# Side-chain replacements in a nanobody against a streptococcal Ltp lipoprotein

The starting design is a 118-residue nanobody whose three CDR loops sit on a largely helical surface of an Ltp family lipoprotein from Streptococcus.

Target sequence, possibly a single domain: MSKLGIYDQLTSDVEKYAAEDAQYAVDHLKANYKKAALKRAKSYYKIMHMSKQDIYDQLSNENGDKFTAEQAQYAIDHAKLDYKKSALEKAKSYKKTLDLSSDEIYEQLTSEHRAKFTTEEAQYTIDHLND

Starting nanobody: EVQLVESGGGLVQPGGSLRLSCTASGMISDLNKMGWYRQAPGNQRELAATITRSGRTNYADSVKGRFTISRDKNTVYLQMNSLKPEDTAVYYCHLADFNRFGIENHYWGQGTQVTVSS

Backbone model:
């Protein structure tokens, strides 16, 4: 969990700590937030087959994981993930469950509002979907 | 929560027609597939027809040529012609979609009874 994520949990309607007390707690908490972001990135990849850009956006989103841009960038730089493989897995799900055509799959994989894969990653998927 | 509401079932004589409709409400991804499944007493639920968001259709062999599926946004229709007693079943509306994280969801209506008898 990110530093700001911990703060927001402490000040939430569930925990209800005062802002001053929550700030003191997170300032004195010994945690490696870069390592936490890296672990989170690998989980998104393995479980949800997310693209590089989508993982970065989720890690750094103020309504998501709330890591800093530096921490999110560290995570995607060090995760060493194969995004052609995750694109292919997501494409297989689209075809099996929704019966999407190859053109529809390509559109969803590359959409900035959906999966956010690169055109190279999406093209790899189309070329290998029937393998 | 996504809800599916079916209508249009009833009692009809062999050779007759019925039109089922189903409206999906709630937070539905525009990336979805809708369809109709049916379950006769003592049998497993089986596919009757599906339609993708782009309008591509798929039919079970047992209904091909007699049933026509269509859709208007989040409402799906099943026109059932030349009905036979073996079409007697509870017909369920189905919607499959994916959330933004790629997790698939399946939603089912409560079902509408179709009875074909003399």
């Amino acid at each position: 969990m990110s530093k700001l994520g911990i703060y927001d949990q402490l000040t939430s309607d569930v925990e209800k700590y005062a802002a001053e007390d929550a700030q003191y707690a997170v300032d004195h908490l010994k945690a490696n937030y870069k390592k936490a972001a890296l672990k989170r990135a690998k989980s998104y990849y393995k479980i949800m087959h997310m693209s590089k850009q989508d993982i970065y956006d989720q890690l750094s989103n103020e309504n998501g994981d709330k890591f800093t841009a530096e921490q999110a960038q560290y995570a995607i730089d060090h995760a060493k993930l194969d995004y052609k493989k995750s694109a292919l897995e997501k494409a297989k799900s689209y075809k099996k469950t929704l019966d999407l055509s190859s053109d529809e799959i390509y559109e969803q994989l590359t959409s900035e509002h959906r999966a956010k894969f690169t055109t190279e990653e999406a093209q790899y998927t189309i070329d290998h979907l029937n393998d | 929560e996504v809800q599916l509401v079916e209508s249009g079932g009833g009692l009809v004589q062999p050779g007759g027609s019925l039109r089922l409709s189903c409206t999906a409400s709630g937070m539905i991804s525009d990336l979805n597939k809708m369809g109709w499944y049916r379950q006769a007493p003592g049998n497993q639920r089986e596919l009757a027809a599906t339609i993708t968001r782009s309008g591509r259709t798929n039919y079970a062999d047992s209904v091909k040529g007699r049933f026509t599926i269509s859709r208007d946004k989040n409402t799906v229709y099943l026109q059932m012609n030349s009905l036979k007693p073996e079409d007697t079943a509870v017909y369920y509306c189905h919607l499959a979609d994916f959330n933004r994280f790629g997790i698939e969801n399946h939603y089912w209506g409560q079902g509408t009874q179709v009875t074909v008898s003399s």

Numbering is sequential along each chain, with no antibody scheme. Binder Leu31 and Phe98 share a hydrophobic patch around target Tyr94 and Leu98. CDR2 faces the acidic target residues Asp99 and Glu104, while CDR3 reaches toward target Met48. All structures and binding effects here are model predictions, and experiments might show something different.

## Serine 29 to aspartate, alanine 96 to phenylalanine

Binder Ser29 grazes target Arg114, and binder Ala96 lightly contacts target Thr97 and Leu98. By the model, the variant is less likely to bind than its parent, the best design so far, and is dropped. It has no reliable pose. Phenylalanine may crowd the interface, but the two effects cannot be separated.

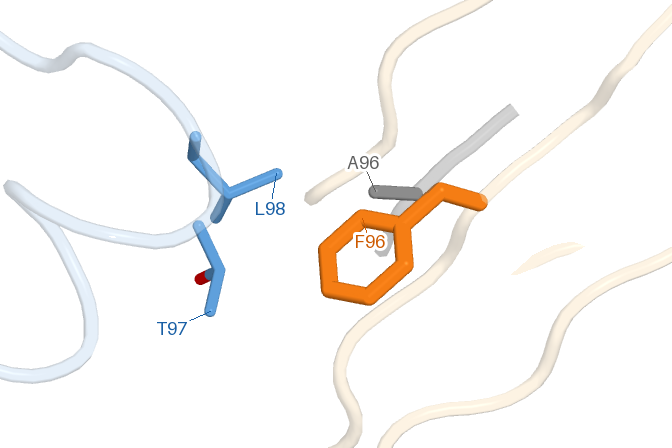
Alanine 96 to phenylalanine beside target Thr97 and Leu98, with the old side chain gray, the new one orange and target residues blue. Only one of the repeated predictions is pictured each time, with dashes for its possible hydrogen bonds; the description keeps to bonds found in a majority of the models.

## Arginine 53 to threonine

In CDR2, Arg53 lies close to another positive charge, target Arg114. Predicted affinity is about unchanged with threonine, and the parent stays. Thr53 makes no lasting contact, and binder Arg56 loses its salt bridge to target Asp99, perhaps offsetting any relief from repulsion.

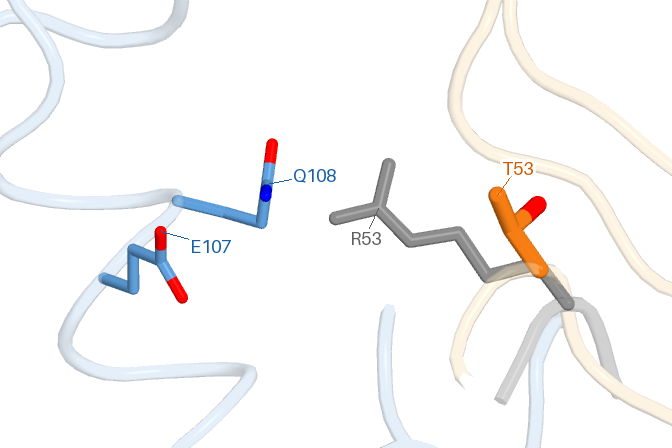
Arginine 53 to threonine, with target Glu107 and Gln108.

## Lysine 33 to tyrosine

Lys33 in CDR1 hydrogen-bonds to the backbone of target Thr97 and rests on target Leu98. Tyrosine is predicted to weaken binding and is not kept. The model cannot place this variant confidently; a rigid ring may be unable to reproduce lysine's backbone bond.

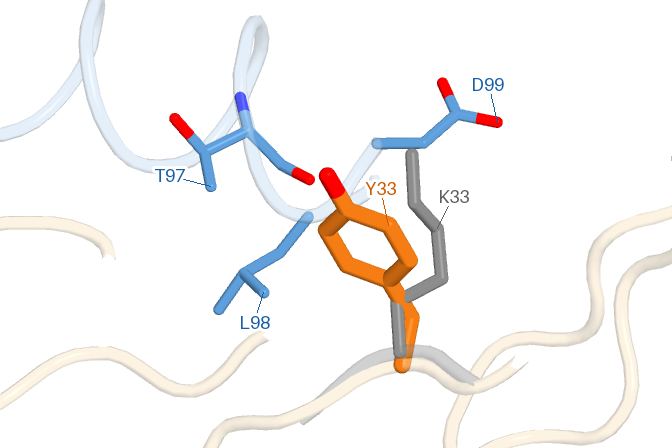
Lysine 33 to tyrosine, laid onto the parent's pose, with target Thr97, Leu98 and Asp99.

## Serine 54 to tyrosine

Ser54 in CDR2 hydrogen-bonds to target Glu104. With tyrosine, predicted affinity increases, and this variant becomes the parent. Tyr54 lies against target Leu100 and Glu104 and hydrogen-bonds to target Glu107 and Gln108. The ring probably adds packing while carrying a hydroxyl to more distant partners, outweighing the lost salt bridge between binder Arg56 and target Asp99.

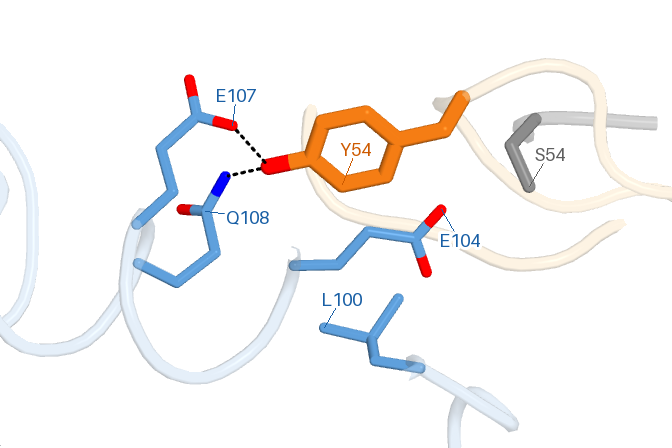
Serine 54 to tyrosine, with target Leu100, Glu104, Glu107 and Gln108.

## Arginine 53 to tyrosine, glycine 102 to isoleucine

Binder Arg53 still neighbours target Arg114, while Gly102 in CDR3 just reaches target Lys90. The pair is predicted to be advantageous, and both are carried forward. Tyr53 hydrogen-bonds to target Arg114, and Ile102 settles against target Met48 and His49. Either reduced repulsion or added hydrophobic contact could account for the gain.

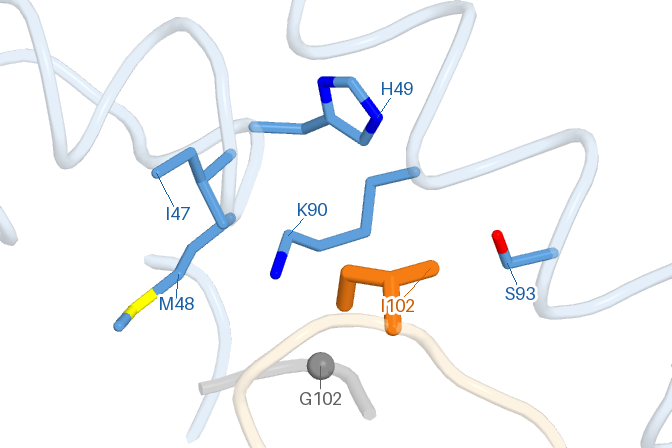
Glycine 102 to isoleucine, with target Met48, His49 and Lys90 among the residues drawn.

## Arginine 100 to proline

In the current parent, Arg100 of CDR3 leans on target Met48. The proline variant is inferior by the score, so arginine stays. Pro100 has no stable target contact, although binder Ile103 now meets target Met48. Proline's restricted backbone may suit this loop poorly.

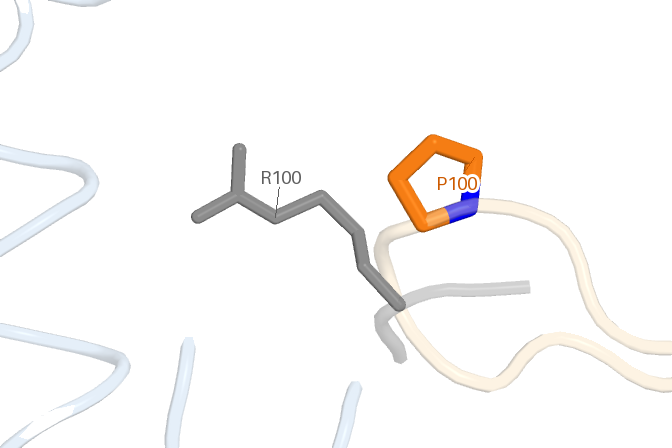
Arginine 100 to proline, with the parent laid onto the new pose and no target residue near enough to draw.

## Tyrosine 54 to lysine, alanine 96 to valine, glutamate 104 to asparagine

Binder Tyr54 contacts target Leu100, Glu104, Glu107 and Gln108, and binder Ala96 skims target Thr97 and Leu98. The binder's own Glu104 forms a salt bridge with target Lys96 and a hydrogen bond with target Thr97. Predicted affinity decreases sharply, and the parent stands. No dependable pose emerges. Losing the tyrosine ring is a plausible cause, though any of the replacements could contribute.

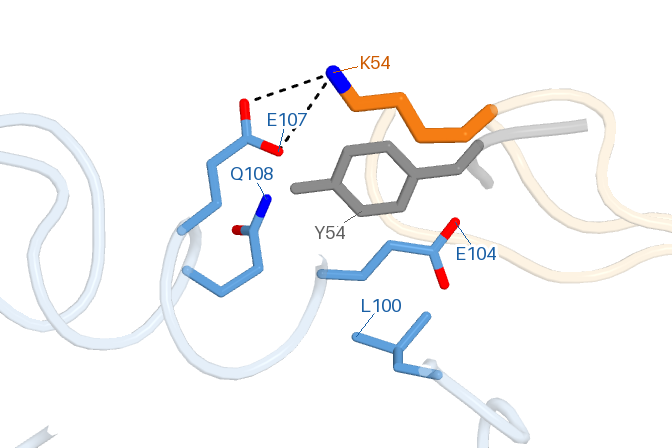
Tyrosine 54 to lysine, with target Leu100, Glu104, Glu107 and Gln108.

## Tyrosine 54 to serine, aspartate 97 to methionine, arginine 100 to proline

Binder Tyr54 holds those same contacts, binder Asp97 brushes target Thr97 and Leu98, and binder Arg100 rests on target Met48. The combination is predicted to be damaging and is discarded. Ser54 reaches only target Glu104, Met97 hardly meets target Leu98, and Pro100 has no steady partner. The loss probably reflects this thinner set of contacts.

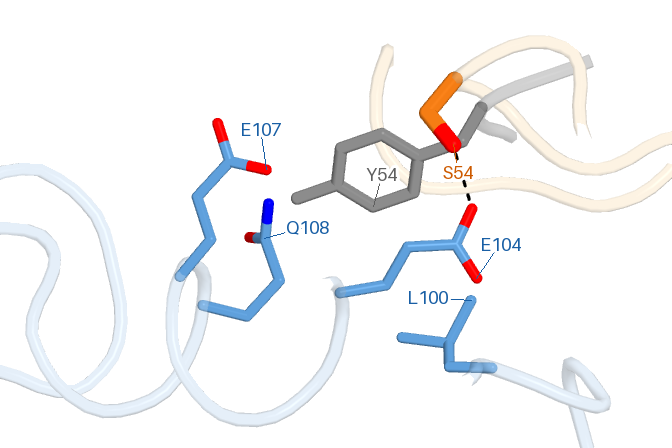
Tyrosine 54 to serine, with target Leu100, Glu104, Glu107 and Gln108.

## Tyrosine 54 to serine alone

Only binder Tyr54 changes here, the residue spanning target Leu100, Glu104, Glu107 and Gln108. By the model, this variant is far less likely to bind, so tyrosine remains. Ser54 makes just a hydrogen bond to target Glu104, the pose shifts, and binder Ile102 leaves target Met48. This suggests that the ring helps orient the whole nanobody. The contacts do not clearly explain why the preceding triple replacement costs less.

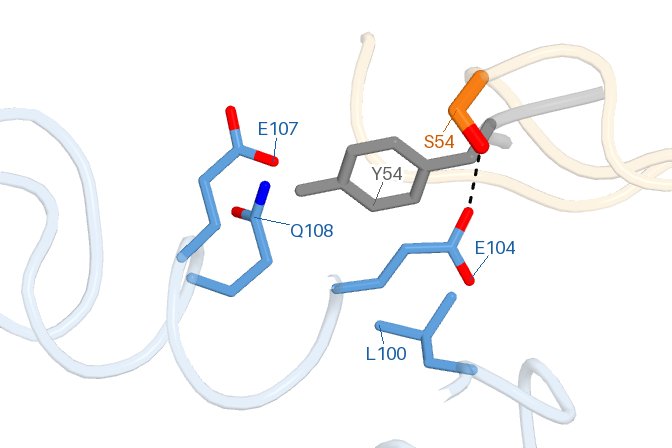
Tyrosine 54 to serine as a single replacement, with target Leu100, Glu104, Glu107 and Gln108.

## Alanine 96 to leucine, asparagine 105 to arginine

Within CDR3, Ala96 grazes target Thr97 and Leu98, while Asn105 has no consistent contact. The variant is markedly inferior by the score and is set aside. Leu96 presses on target Thr97, and Arg105 finds no partner. Binder Lys33 comes off target Leu98, but binder Arg100 gains a salt bridge to target Asp54. These mixed changes leave the large loss unexplained.

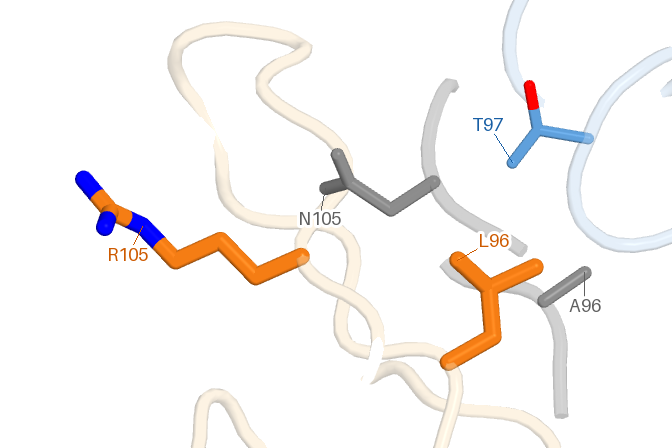
Alanine 96 to leucine and asparagine 105 to arginine, with target Thr97.

## Alanine 96 to leucine, asparagine 99 to aspartate, isoleucine 102 to aspartate, glutamate 104 to glutamine

All four positions lie in CDR3. Ala96 skims target Thr97 and Leu98, Asn99 lacks a steady partner, Ile102 rests on target Met48 and His49, and binder Glu104 engages target Lys96 and Thr97. Together the replacements are predicted to strengthen binding, giving a new parent.

Asp102 forms salt bridges with target Lys90 and Arg114 and hydrogen-bonds to target Tyr94. The backbone of binder Asp99 also bonds to target Arg114. Leu96 meets target Thr97, while Gln104 gives up the salt bridge to target Lys96. A carboxylate between two positive groups is a likely benefit, though no variant isolates it. Leu96 appears in both this gain and the preceding loss, so the accompanying replacements evidently matter.

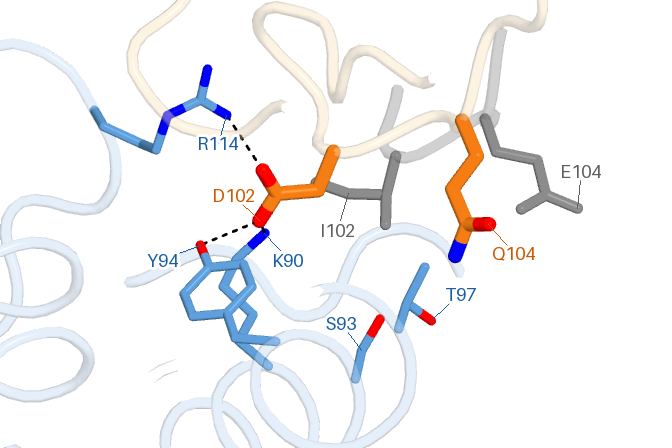
Isoleucine 102 to aspartate and glutamate 104 to glutamine, with the parent laid onto the new pose beside target Lys90, Ser93, Tyr94, Thr97 and Arg114.

## Phenylalanine 98 to glutamate

Phe98 in CDR3 covers target Tyr94, Thr97 and Leu98, and its backbone bonds to target Arg114. Glutamate is predicted to be severely damaging and is rejected. The modelled placement is uncertain, but a charge on this largely nonpolar patch probably sacrifices both packing and hydration.

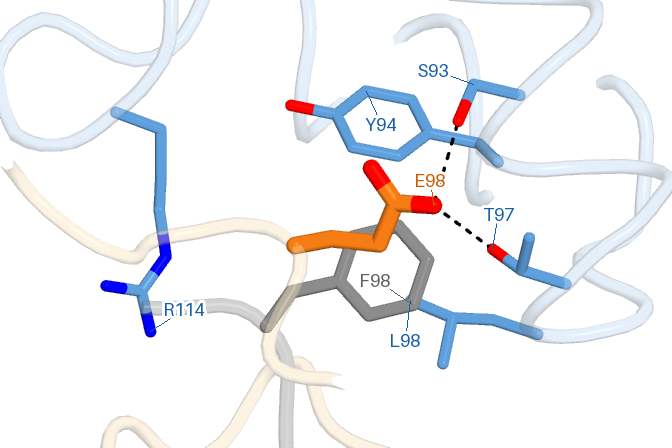
Phenylalanine 98 to glutamate, with target Ser93, Tyr94, Thr97, Leu98 and Arg114.

## Isoleucine 28 to valine, tyrosine 53 to isoleucine, aspartate 97 to glutamate

These binder residues, one in each CDR, have no persistent target contact in the current parent. The variant is superior by the score and becomes the parent. Ile53 only brushes target Gln108, while Val28 and Glu97 still lack partners. Elsewhere, binder Lys33 regains target Leu98 and forms a salt bridge with target Asp99, and binder Phe98 reaches target Ser93. The benefit may be indirect, through loop positioning.

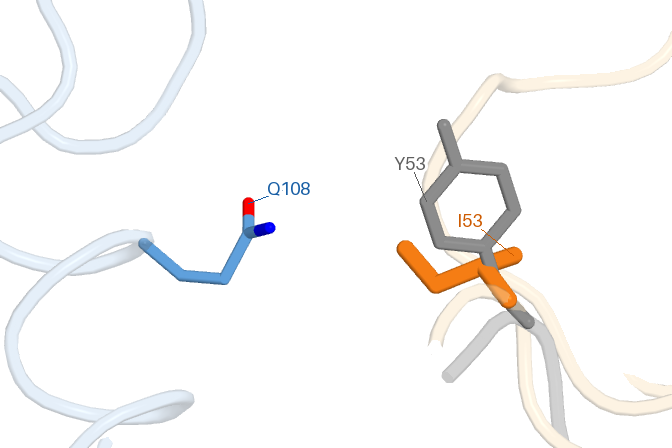
Tyrosine 53 to isoleucine, with target Gln108.

## Threonine 50 to valine, aspartate 102 to glutamate

Thr50 in CDR2 lightly touches target Asp99, while binder Asp102 links target Lys90, Tyr94 and Arg114. Predicted affinity decreases greatly, and neither replacement is kept. Glu102 retains target Lys90 but trades the other partners for target His49 and Ser93. The backbone bonds from binder Phe98 and Asp99 to target Arg114 also disappear. The longer side chain may displace the loop, although Val50, which has no steady contact, could share responsibility.

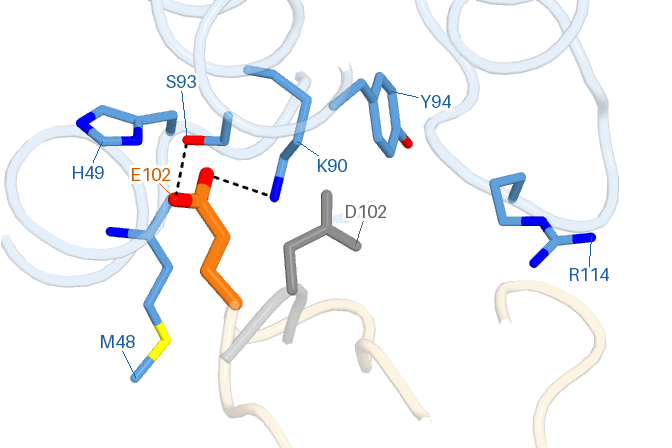
Aspartate 102 to glutamate, with target Met48, His49, Lys90, Ser93, Tyr94 and Arg114.

## Phenylalanine 98 to tyrosine

Binder Phe98 now lies across target Ser93, Tyr94, Thr97 and Leu98. Adding a hydroxyl is predicted to weaken binding substantially, so the parent is retained. Tyr98 keeps most of the packing and adds hydrogen bonds to target Ser93 and Thr97, while binder Ser29 loses its bond to target Arg114. These contacts hardly explain so large a drop; burying the hydroxyl may cost more than its bonds return.

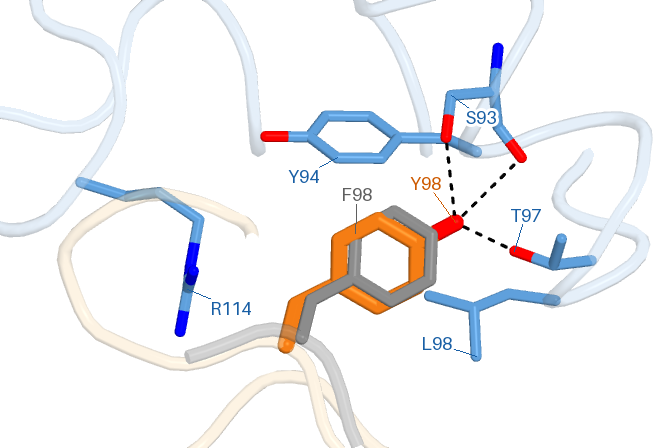
Phenylalanine 98 to tyrosine, with target Ser93, Tyr94, Thr97, Leu98 and Arg114.

## The resulting design and the target's preferences

The best design overall is the parent that acquires Val28, Ile53 and Glu97, on top of Tyr54, Leu96, Asp99, Asp102 and Gln104. By the model, it is far more likely to bind than the start, and its interface is confidently predicted.

Final nanobody: EVQLVESGGGLVQPGGSLRLSCTASGMVSDLNKMGWYRQAPGNQRELAATITIYGRTNYADSVKGRFTISRDKNTVYLQMNSLKPEDTAVYYCHLLEFDRFDIQNHYWGQGTQVTVSS

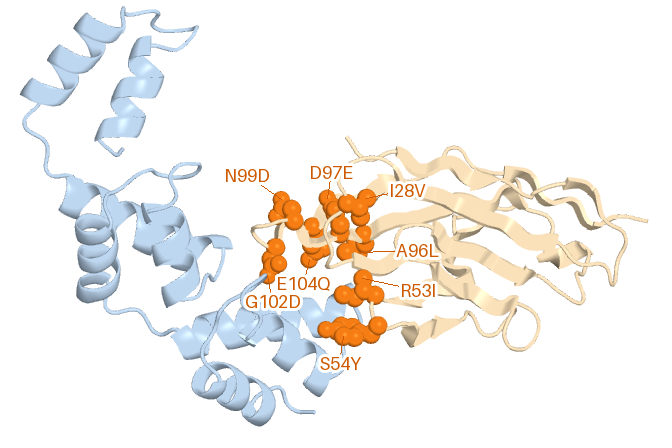
The final complex, with the target pale blue, the binder pale orange and side chains that differ from the start as orange spheres.

The predictions favor two aromatic anchors on the binder: phenylalanine at 98 over target Tyr94, Thr97 and Leu98, and tyrosine at 54, lying on target Leu100 and bonding to target Glu107 and Gln108. They also favor lysine at 33 near the backbone of target Thr97 and, on evidence from combined replacements, a short aspartate at 102 between target Lys90 and Arg114. Binder Leu31 and Phe101 supply further hydrophobic contact, though neither is varied.

The model disfavors glutamate or tyrosine at binder position 98, serine at 54, tyrosine at 33 and proline at 100. Glutamate at 102 is suspect but untested alone. Added hydrogen bonds do not by themselves ensure stronger predicted binding.